# Side-chain replacements in a nanobody against a dioxygenase ferredoxin subunit

The target was the 3-phenylpropionate/cinnamic acid dioxygenase ferredoxin subunit from Advenella kashmirensis: MLFACIVLPIHAAPLHIQNDVSACAAIQARAVSTQADLVLADIAIDSHKPVGDCGCLSALIQYHSEVSVGGSPQVLQSGLLAVKHSEEKRLVLATEPGLIADSPVSLRFSCAPPL

The starting binder was a nanobody of 122 residues: QVQLQESGGGLVQAGGSLRLSCAASGNIFSEDMMGWYRQAPGKEREFVAGIIGDDFISYADSVKGRFTISRDNAKNTVYLQMNSLKPEDTAVYYCAVVPVGPGPRGGFYAYWGQGTQVTVSS

Computed backbone of the complex, before any changes:
Amino acid sequence: MLFACIVLPIHAAPLHIQNDVSACAAIQARAVSTQADLVLADIAIDSHKPVGDCGCLSALIQYHSEVSVGGSPQVLQSGLLAVKHSEEKRLVLATEPGLIADSPVSLRFSCAPPL
Amino acid sequence: QVQLQESGGGLVQAGGSLRLSCAASGNIFSEDMMGWYRQAPGKEREFVAGIIGDDFISYADSVKGRFTISRDNAKNTVYLQMNSLKPEDTAVYYCAVVPVGPGPRGGFYAYWGQGTQVTVSS
């Protein structure tokens, strides 16, 4: 009578968080998954002060998912986030898994540019 | 898609007040930012105020304490109450809707109104 080890979801490629607004909000990766050809990241945002106090000109931050191709960063997806309070968000890292394969992904957060 | 119509601009003496309105039509979610930007001649367009939902508000430092943004989600309308106006507030004021979430490949965008002129005489 052996209890099989329960295998939890296997993580894909490593996800590195680069957070340029860390003085105002902490951002942590929870999970990376693939669903219907989308590569998704679940992240937790813990906001403790408005991003305007970190030099942002609006209430918005932007994110970029990147992989390194030949030593150069390649942006796979980008978008805007509102950082109102502590919450969880699901972000698209890539629109197909082949764009990442087994490469490490960097998820970079910064102030949204002026619009 | 989304169309924006500003109103309420005009000429006012320094120290006076104006109330701008912006009615939006189309698919707008409460999670999208509605906001006001302004552009004076020869200057870049700058952020003035933004609101997400009806209570998450951000202001440029130059207008804090003088301007108030509000939003009526049922009417898809955003307002900018401008008090204690200064000549430096003279600009074309633009309403904007900024979709939040993942953008089209290669970027993201905002919807803009045509603008309404605000002129503050000294």

The target site considered here combined strand residues, including S78 to L81, with loops spanning L57 to L60, A82 to H85 and A112 to L115, and a helical stretch at V51 and G52. It mixed hydrophobic, polar and charged groups. Numbering runs sequentially along each chain and follows no antibody scheme.

All structures and binding outcomes below were predicted by computation, and none was measured. Each variant was made from, and compared with, the best design so far, called the template. The first template was the starting nanobody, which could not be placed reliably on the target.

1. G101V put a branched side chain on a CDR3 glycine that had no assignable contacts. The replacement was computed to be unfavorable. The variant also lacked a dependable pose, so no contact explained the result.

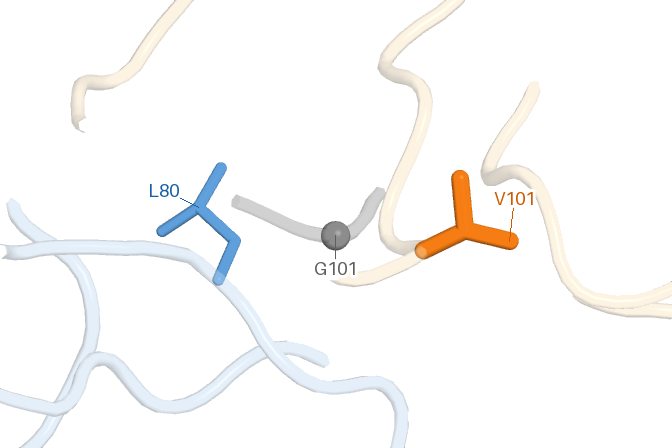
G101V is shown with target L80, with the old residue in gray, the new one in orange and the target in blue. The close-ups each come from a single predicted structure, whose polar contacts are dashed; the description keeps to bonds found in a majority of the models.

2. S58V exchanged a CDR2 serine, whose partners were unknown, for hydrophobic valine. This was computed to be unfavorable. The position could no longer offer a hydroxyl, but with the placement still uncertain, the cause remained open.

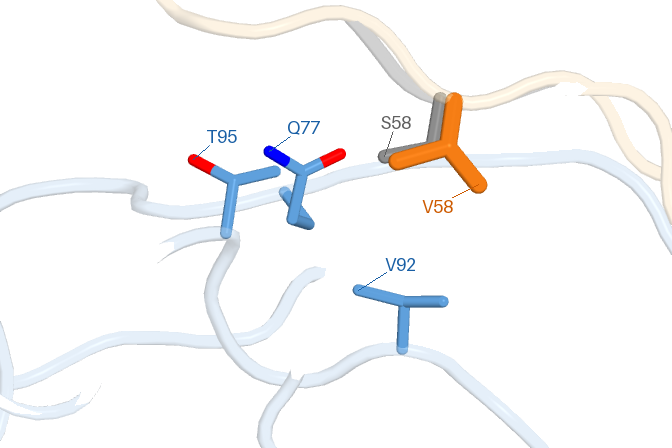
S58V is shown with target Q77, V92 and T95, the old binder laid onto the new pose.

3. F56Q/V100I swapped an aromatic ring in CDR2 for an amide and enlarged a hydrophobic residue in CDR3. Neither original residue had defined contacts. The pair was computed to be unfavorable and gave no trustworthy complex to interpret.

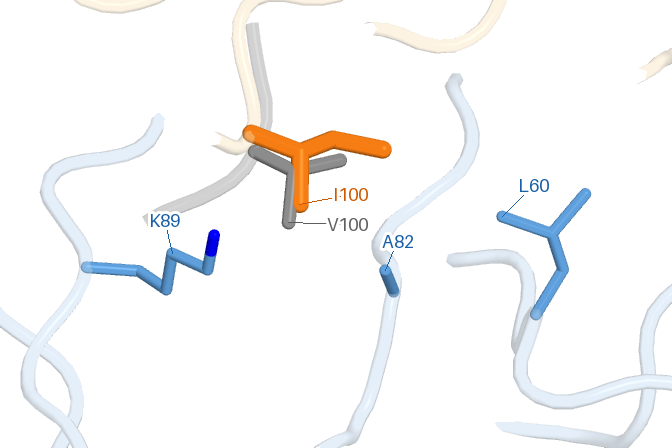
V100I appears with target L60, A82 and K89, the old binder overlaid on the new pose.

4. F108G removed the whole side chain of a CDR3 phenylalanine with no established partners. The computed effect was unfavorable. Lost hydrophobic surface or a floppier loop could have been responsible, though the binding geometry stayed unresolved.

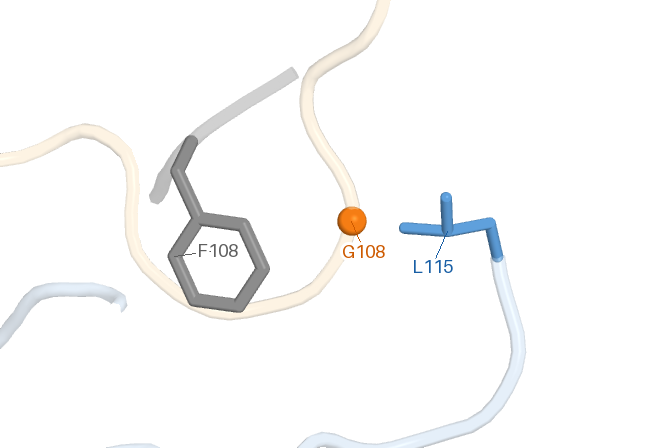
F108G is shown with target L115, the old binder superposed on the new pose.

5. D55S/S58G took a negative charge and a serine side chain out of CDR2, at positions whose contacts were undetermined. Together they were computed to be unfavorable. No reliable pose emerged, and their effects could not be separated.

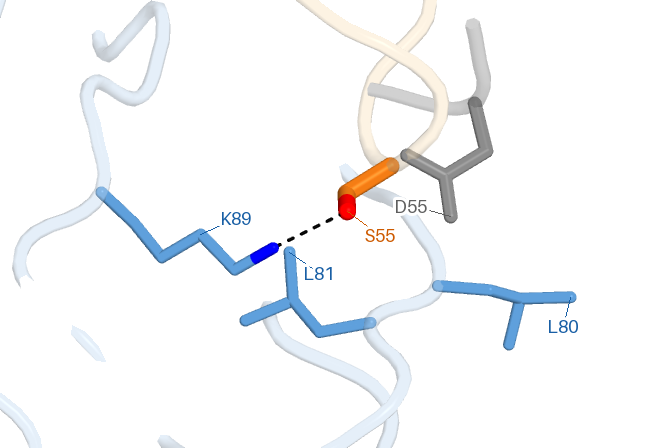
D55S appears with target L80, L81 and K89, the old binder laid onto the new pose.

6. I52R/G103D introduced a positive charge in CDR2 and a negative one in CDR3, replacing uncharged residues with no known partners. The variant was computed to be unfavorable. Its placement was too uncertain to suggest why.

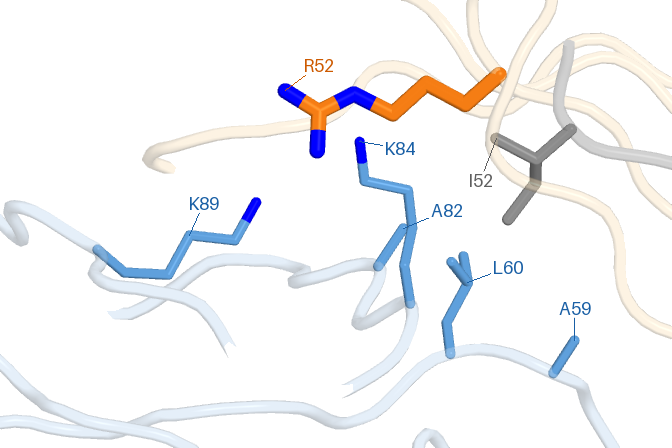
I52R is shown among target A59, L60, A82, K84 and K89.

7. G101L/G103A gave nonpolar side chains to two CDR3 glycines, neither with assignable contacts. The computed outcome was unfavorable. Both replacements would restrict the loop's backbone, but no credible pose was available to show whether that mattered.

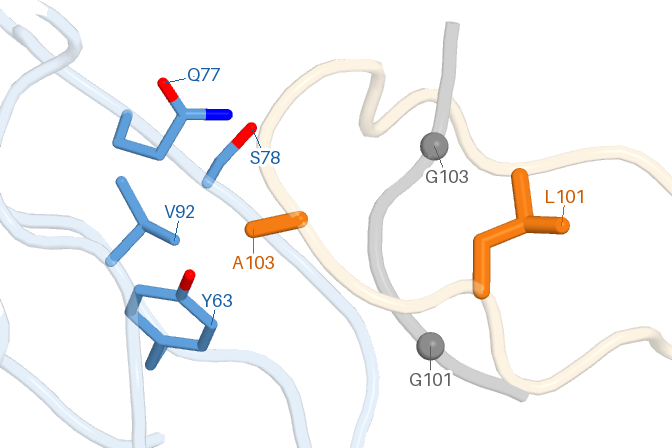
G101L/G103A appears with target Y63, Q77, S78 and V92, the old binder overlaid on the new pose.

8. G103T/F108Y placed hydroxyl-bearing side chains at two CDR3 positions that had no defined contacts. The pair was computed to be favorable and became the template. The nanobody now took a definite pose. Its T103 hydrogen-bonded to target S78 through both backbone and side chain, and lay against target G79 while bonding to that residue's backbone. Its Y108 rested against target L80, A112, P113 and L115 and donated a hydrogen bond to the backbone of P113. These directional bonds probably helped anchor the loop, although neither replacement could be credited alone.

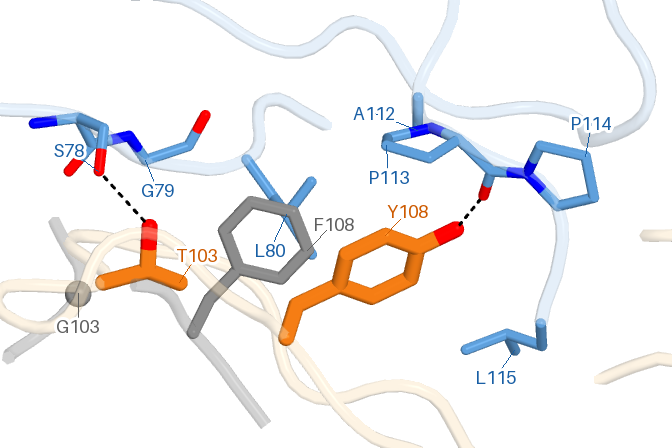
G103T/F108Y is shown with target S78 to L80 and A112 to L115.

9. G53D added a carboxylate at a CDR2 glycine that only grazed target K84. It was computed to be strongly favorable and joined G103T/F108Y in the template. The new aspartate formed a salt bridge with K84, which gave up its bridge to binder D55. Binder I52 gained contact with target L60, and binder S58 bonded to the backbone of target S58, while Y108 lost contact with target A112. Since one salt bridge replaced another, the benefit may have come from better seating of CDR2.

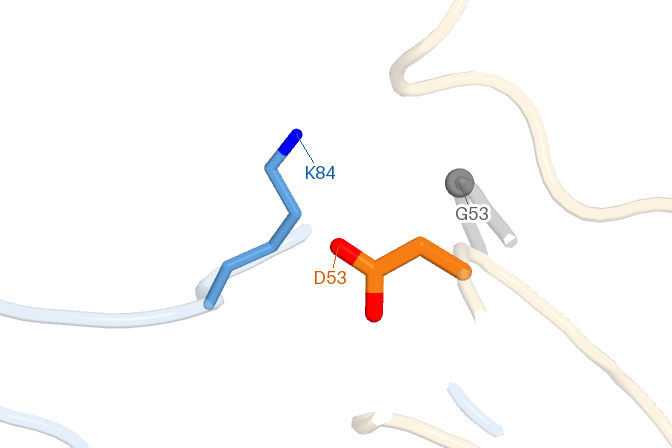
G53D is shown with target K84, the old binder superposed on the new pose.

10. I52F/Y108T enlarged one binder side chain and shrank another. I52 had touched target A59, L60, A82 and K84, while Y108 had covered target L80, P113 and L115 and bonded to the P113 backbone. The combination was computed to be strongly unfavorable. F52 kept the same neighbors, but T108 made no lasting contact. Elsewhere in the binder, D54 took over the bridge to target K84 from D53, V98 reached target L115, M33 left target A59, and S58 lost its bond to target G52. Losing the tyrosine was a plausible cause, though the bulkier F52 may also have disturbed CDR2.

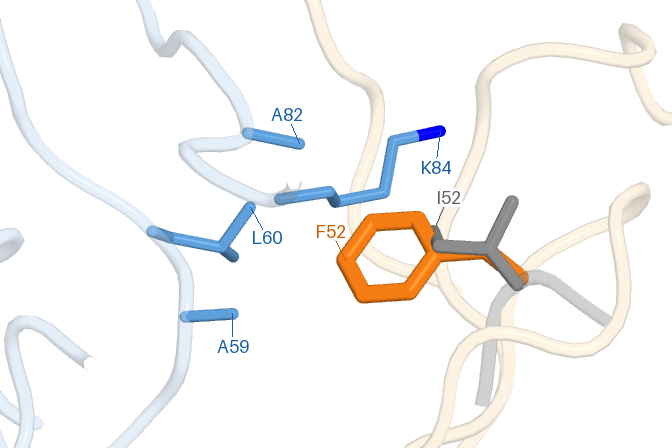
I52F appears with target A59, L60, A82 and K84, the old binder laid onto the new pose.

11. S58G/Y108K removed the binder serine that bonded to the backbones of target G52 and S58 and touched target A59. It also put lysine in place of the tyrosine lying on target L80, P113 and L115. The computed effect was strongly unfavorable, and the nanobody could no longer be placed reliably. Two anchors had probably been weakened at once, with a charge poorly suited to the leucine and proline patch.

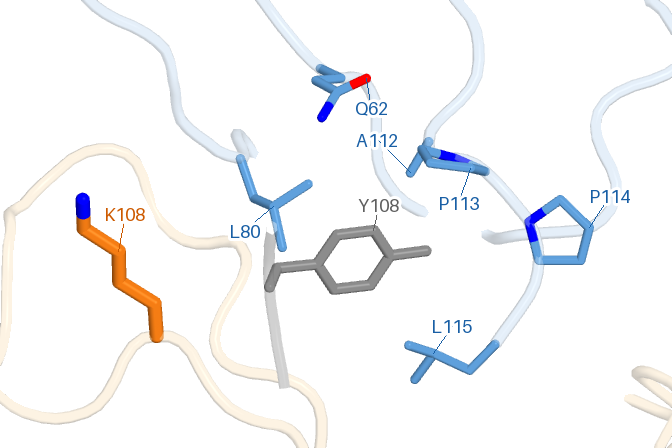
Y108K is shown with target Q62, L80 and A112 to L115, the variant laid onto the template's pose.

12. P99Y/Y108I replaced a CDR3 proline that only brushed target L80, along with the tyrosine bonded to target P113. This variant was computed to be strongly unfavorable. Y99 still only brushed L80, and I108 kept contact with target L80, P113 and L115 but lost the hydrogen bond. Binder F56 gained target A59 and A82, while binder M33 lost A59 and I52 lost both A59 and L60. The missing bond, the loss of proline's rigidity, or both may have shifted the interface.

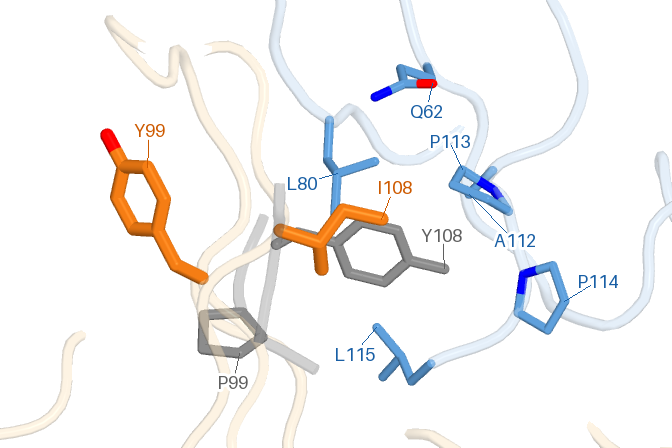
P99Y/Y108I is shown with target Q62, L80 and A112 to L115.

13. S58G alone removed the binder side chain at the position bonded to target G52 and S58. It was computed to be strongly unfavorable. Glycine held no persistent contact, binder M33 and I52 both left target A59, and I52 also left target L60. New contacts from binder F47, D55 and F56 to target A59, K84 and A82, respectively, did not compensate. The serine's bonds appeared to hold the neighboring packing in register.

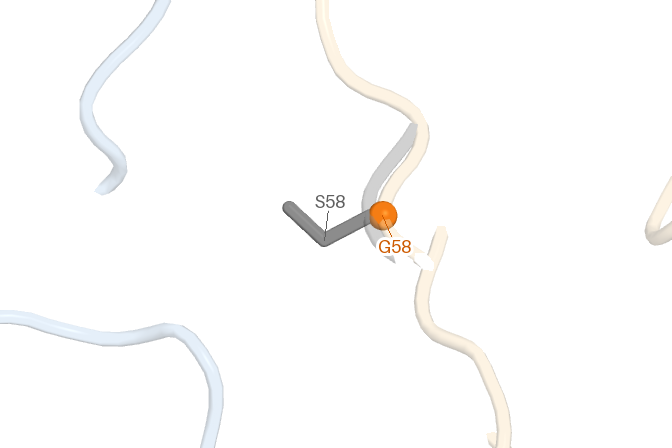
S58G is shown with the old binder overlaid on the new pose and no target residue close enough to draw.

14. S58T added a methyl group to the same binder serine, the partner of target G52, S58 and A59. The replacement was computed to be unfavorable. Threonine touched those same residues but made neither backbone hydrogen bond. Its branch probably kept the hydroxyl from aligning, while the retained packing may explain why it cost less than glycine.

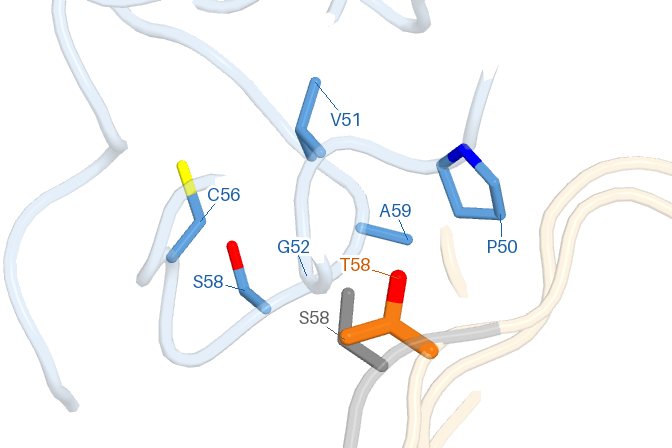
S58T appears among target P50, V51, G52, C56, S58 and A59.

15. G101K put a long, charged side chain on the CDR3 glycine whose backbone hydrogen-bonded to that of target L80. The outcome was computed to be strongly unfavorable, and no dependable pose remained. Valine had also been unfavorable here in the starting design, which suggested that this position needed glycine's small size or backbone freedom.

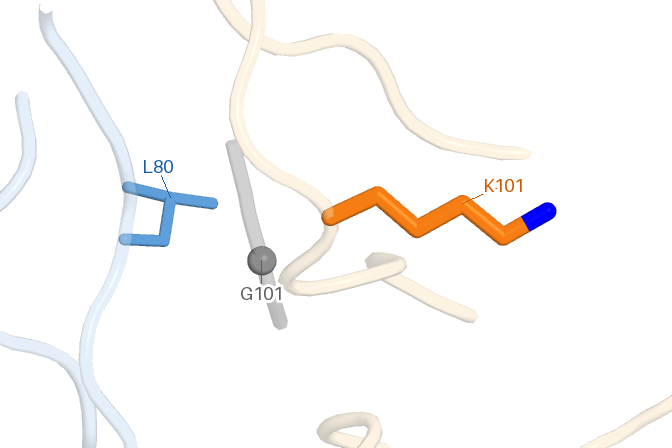
G101K is shown with target L80.

16. P99L exchanged the binder proline at the edge of target L80 for leucine. This was computed to be strongly unfavorable. Leucine made equally marginal contact, and binder Y108 even gained packing and a backbone hydrogen bond with target A112. The contacts did not explain the result. Proline may have shaped CDR3, an inference also consistent with P99Y/Y108I.

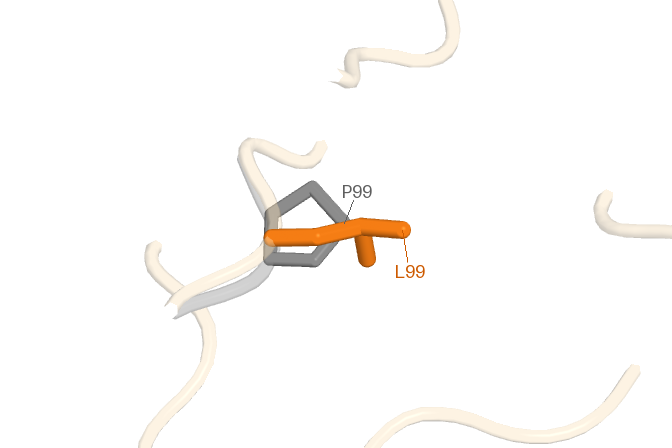
P99L is shown with no target residue near enough to draw.

17. Y108Q substituted a flexible amide for the binder ring that lay on target L80, P113 and L115 and bonded to P113. The computed effect was strongly unfavorable. Glutamine retained only L80. Binder T103 lost a backbone hydrogen bond to target S78 and its packing against G79, and binder F56 left target H85, although binder V98 gained target L115. A polar group without the ring seemed unable to span the patch or steady the rest of CDR3.

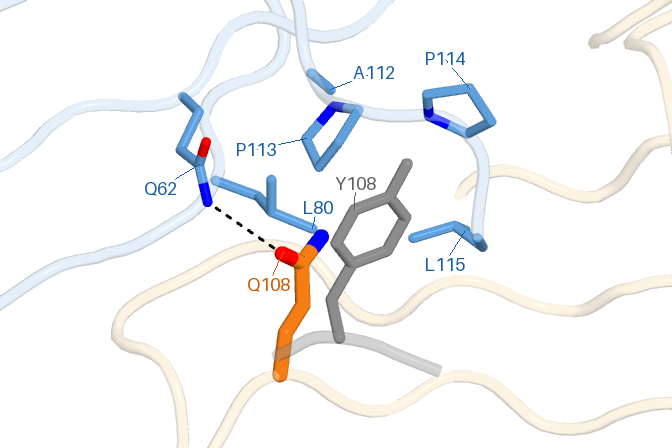
Y108Q appears with target Q62, L80 and A112 to L115.

The best design overall was variant 9, carrying G53D/G103T/F108Y. It was computed to be strongly favorable relative to the start, and its interface was predicted with moderate confidence.

Its sequence was: QVQLQESGGGLVQAGGSLRLSCAASGNIFSEDMMGWYRQAPGKEREFVAGIIDDDFISYADSVKGRFTISRDNAKNTVYLQMNSLKPEDTAVYYCAVVPVGPTPRGGYYAYWGQGTQVTVSS

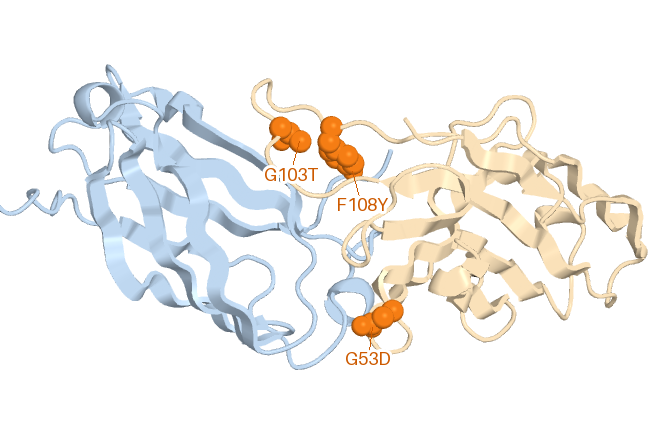
The whole final complex is shown with the target in pale blue, the binder in pale orange and the side chains of G53D/G103T/F108Y as orange spheres.

The predictions favored a CDR3 that paired with the target strand from S78 to L80, using glycine at binder position 101 and threonine at 103. At binder position 108 they favored tyrosine, whose ring covered target L80, P113 and L115 while its hydroxyl reached the P113 backbone. Proline was preferred at binder position 99 despite making little contact.

In CDR2, the predictions favored aspartate at 53 facing target K84, and serine at 58 bonding to the backbones of target G52 and S58. Binder M33, I52, V98 and V100 supplied hydrophobic packing around target L60, and framework Y37 and W112 met target L115, though none of these binder residues was varied alone.

The changes to avoid, by these predictions, were adding a side chain at binder position 101, replacing the proline at 99, removing or branching the serine at 58, and putting a nonaromatic residue at 108.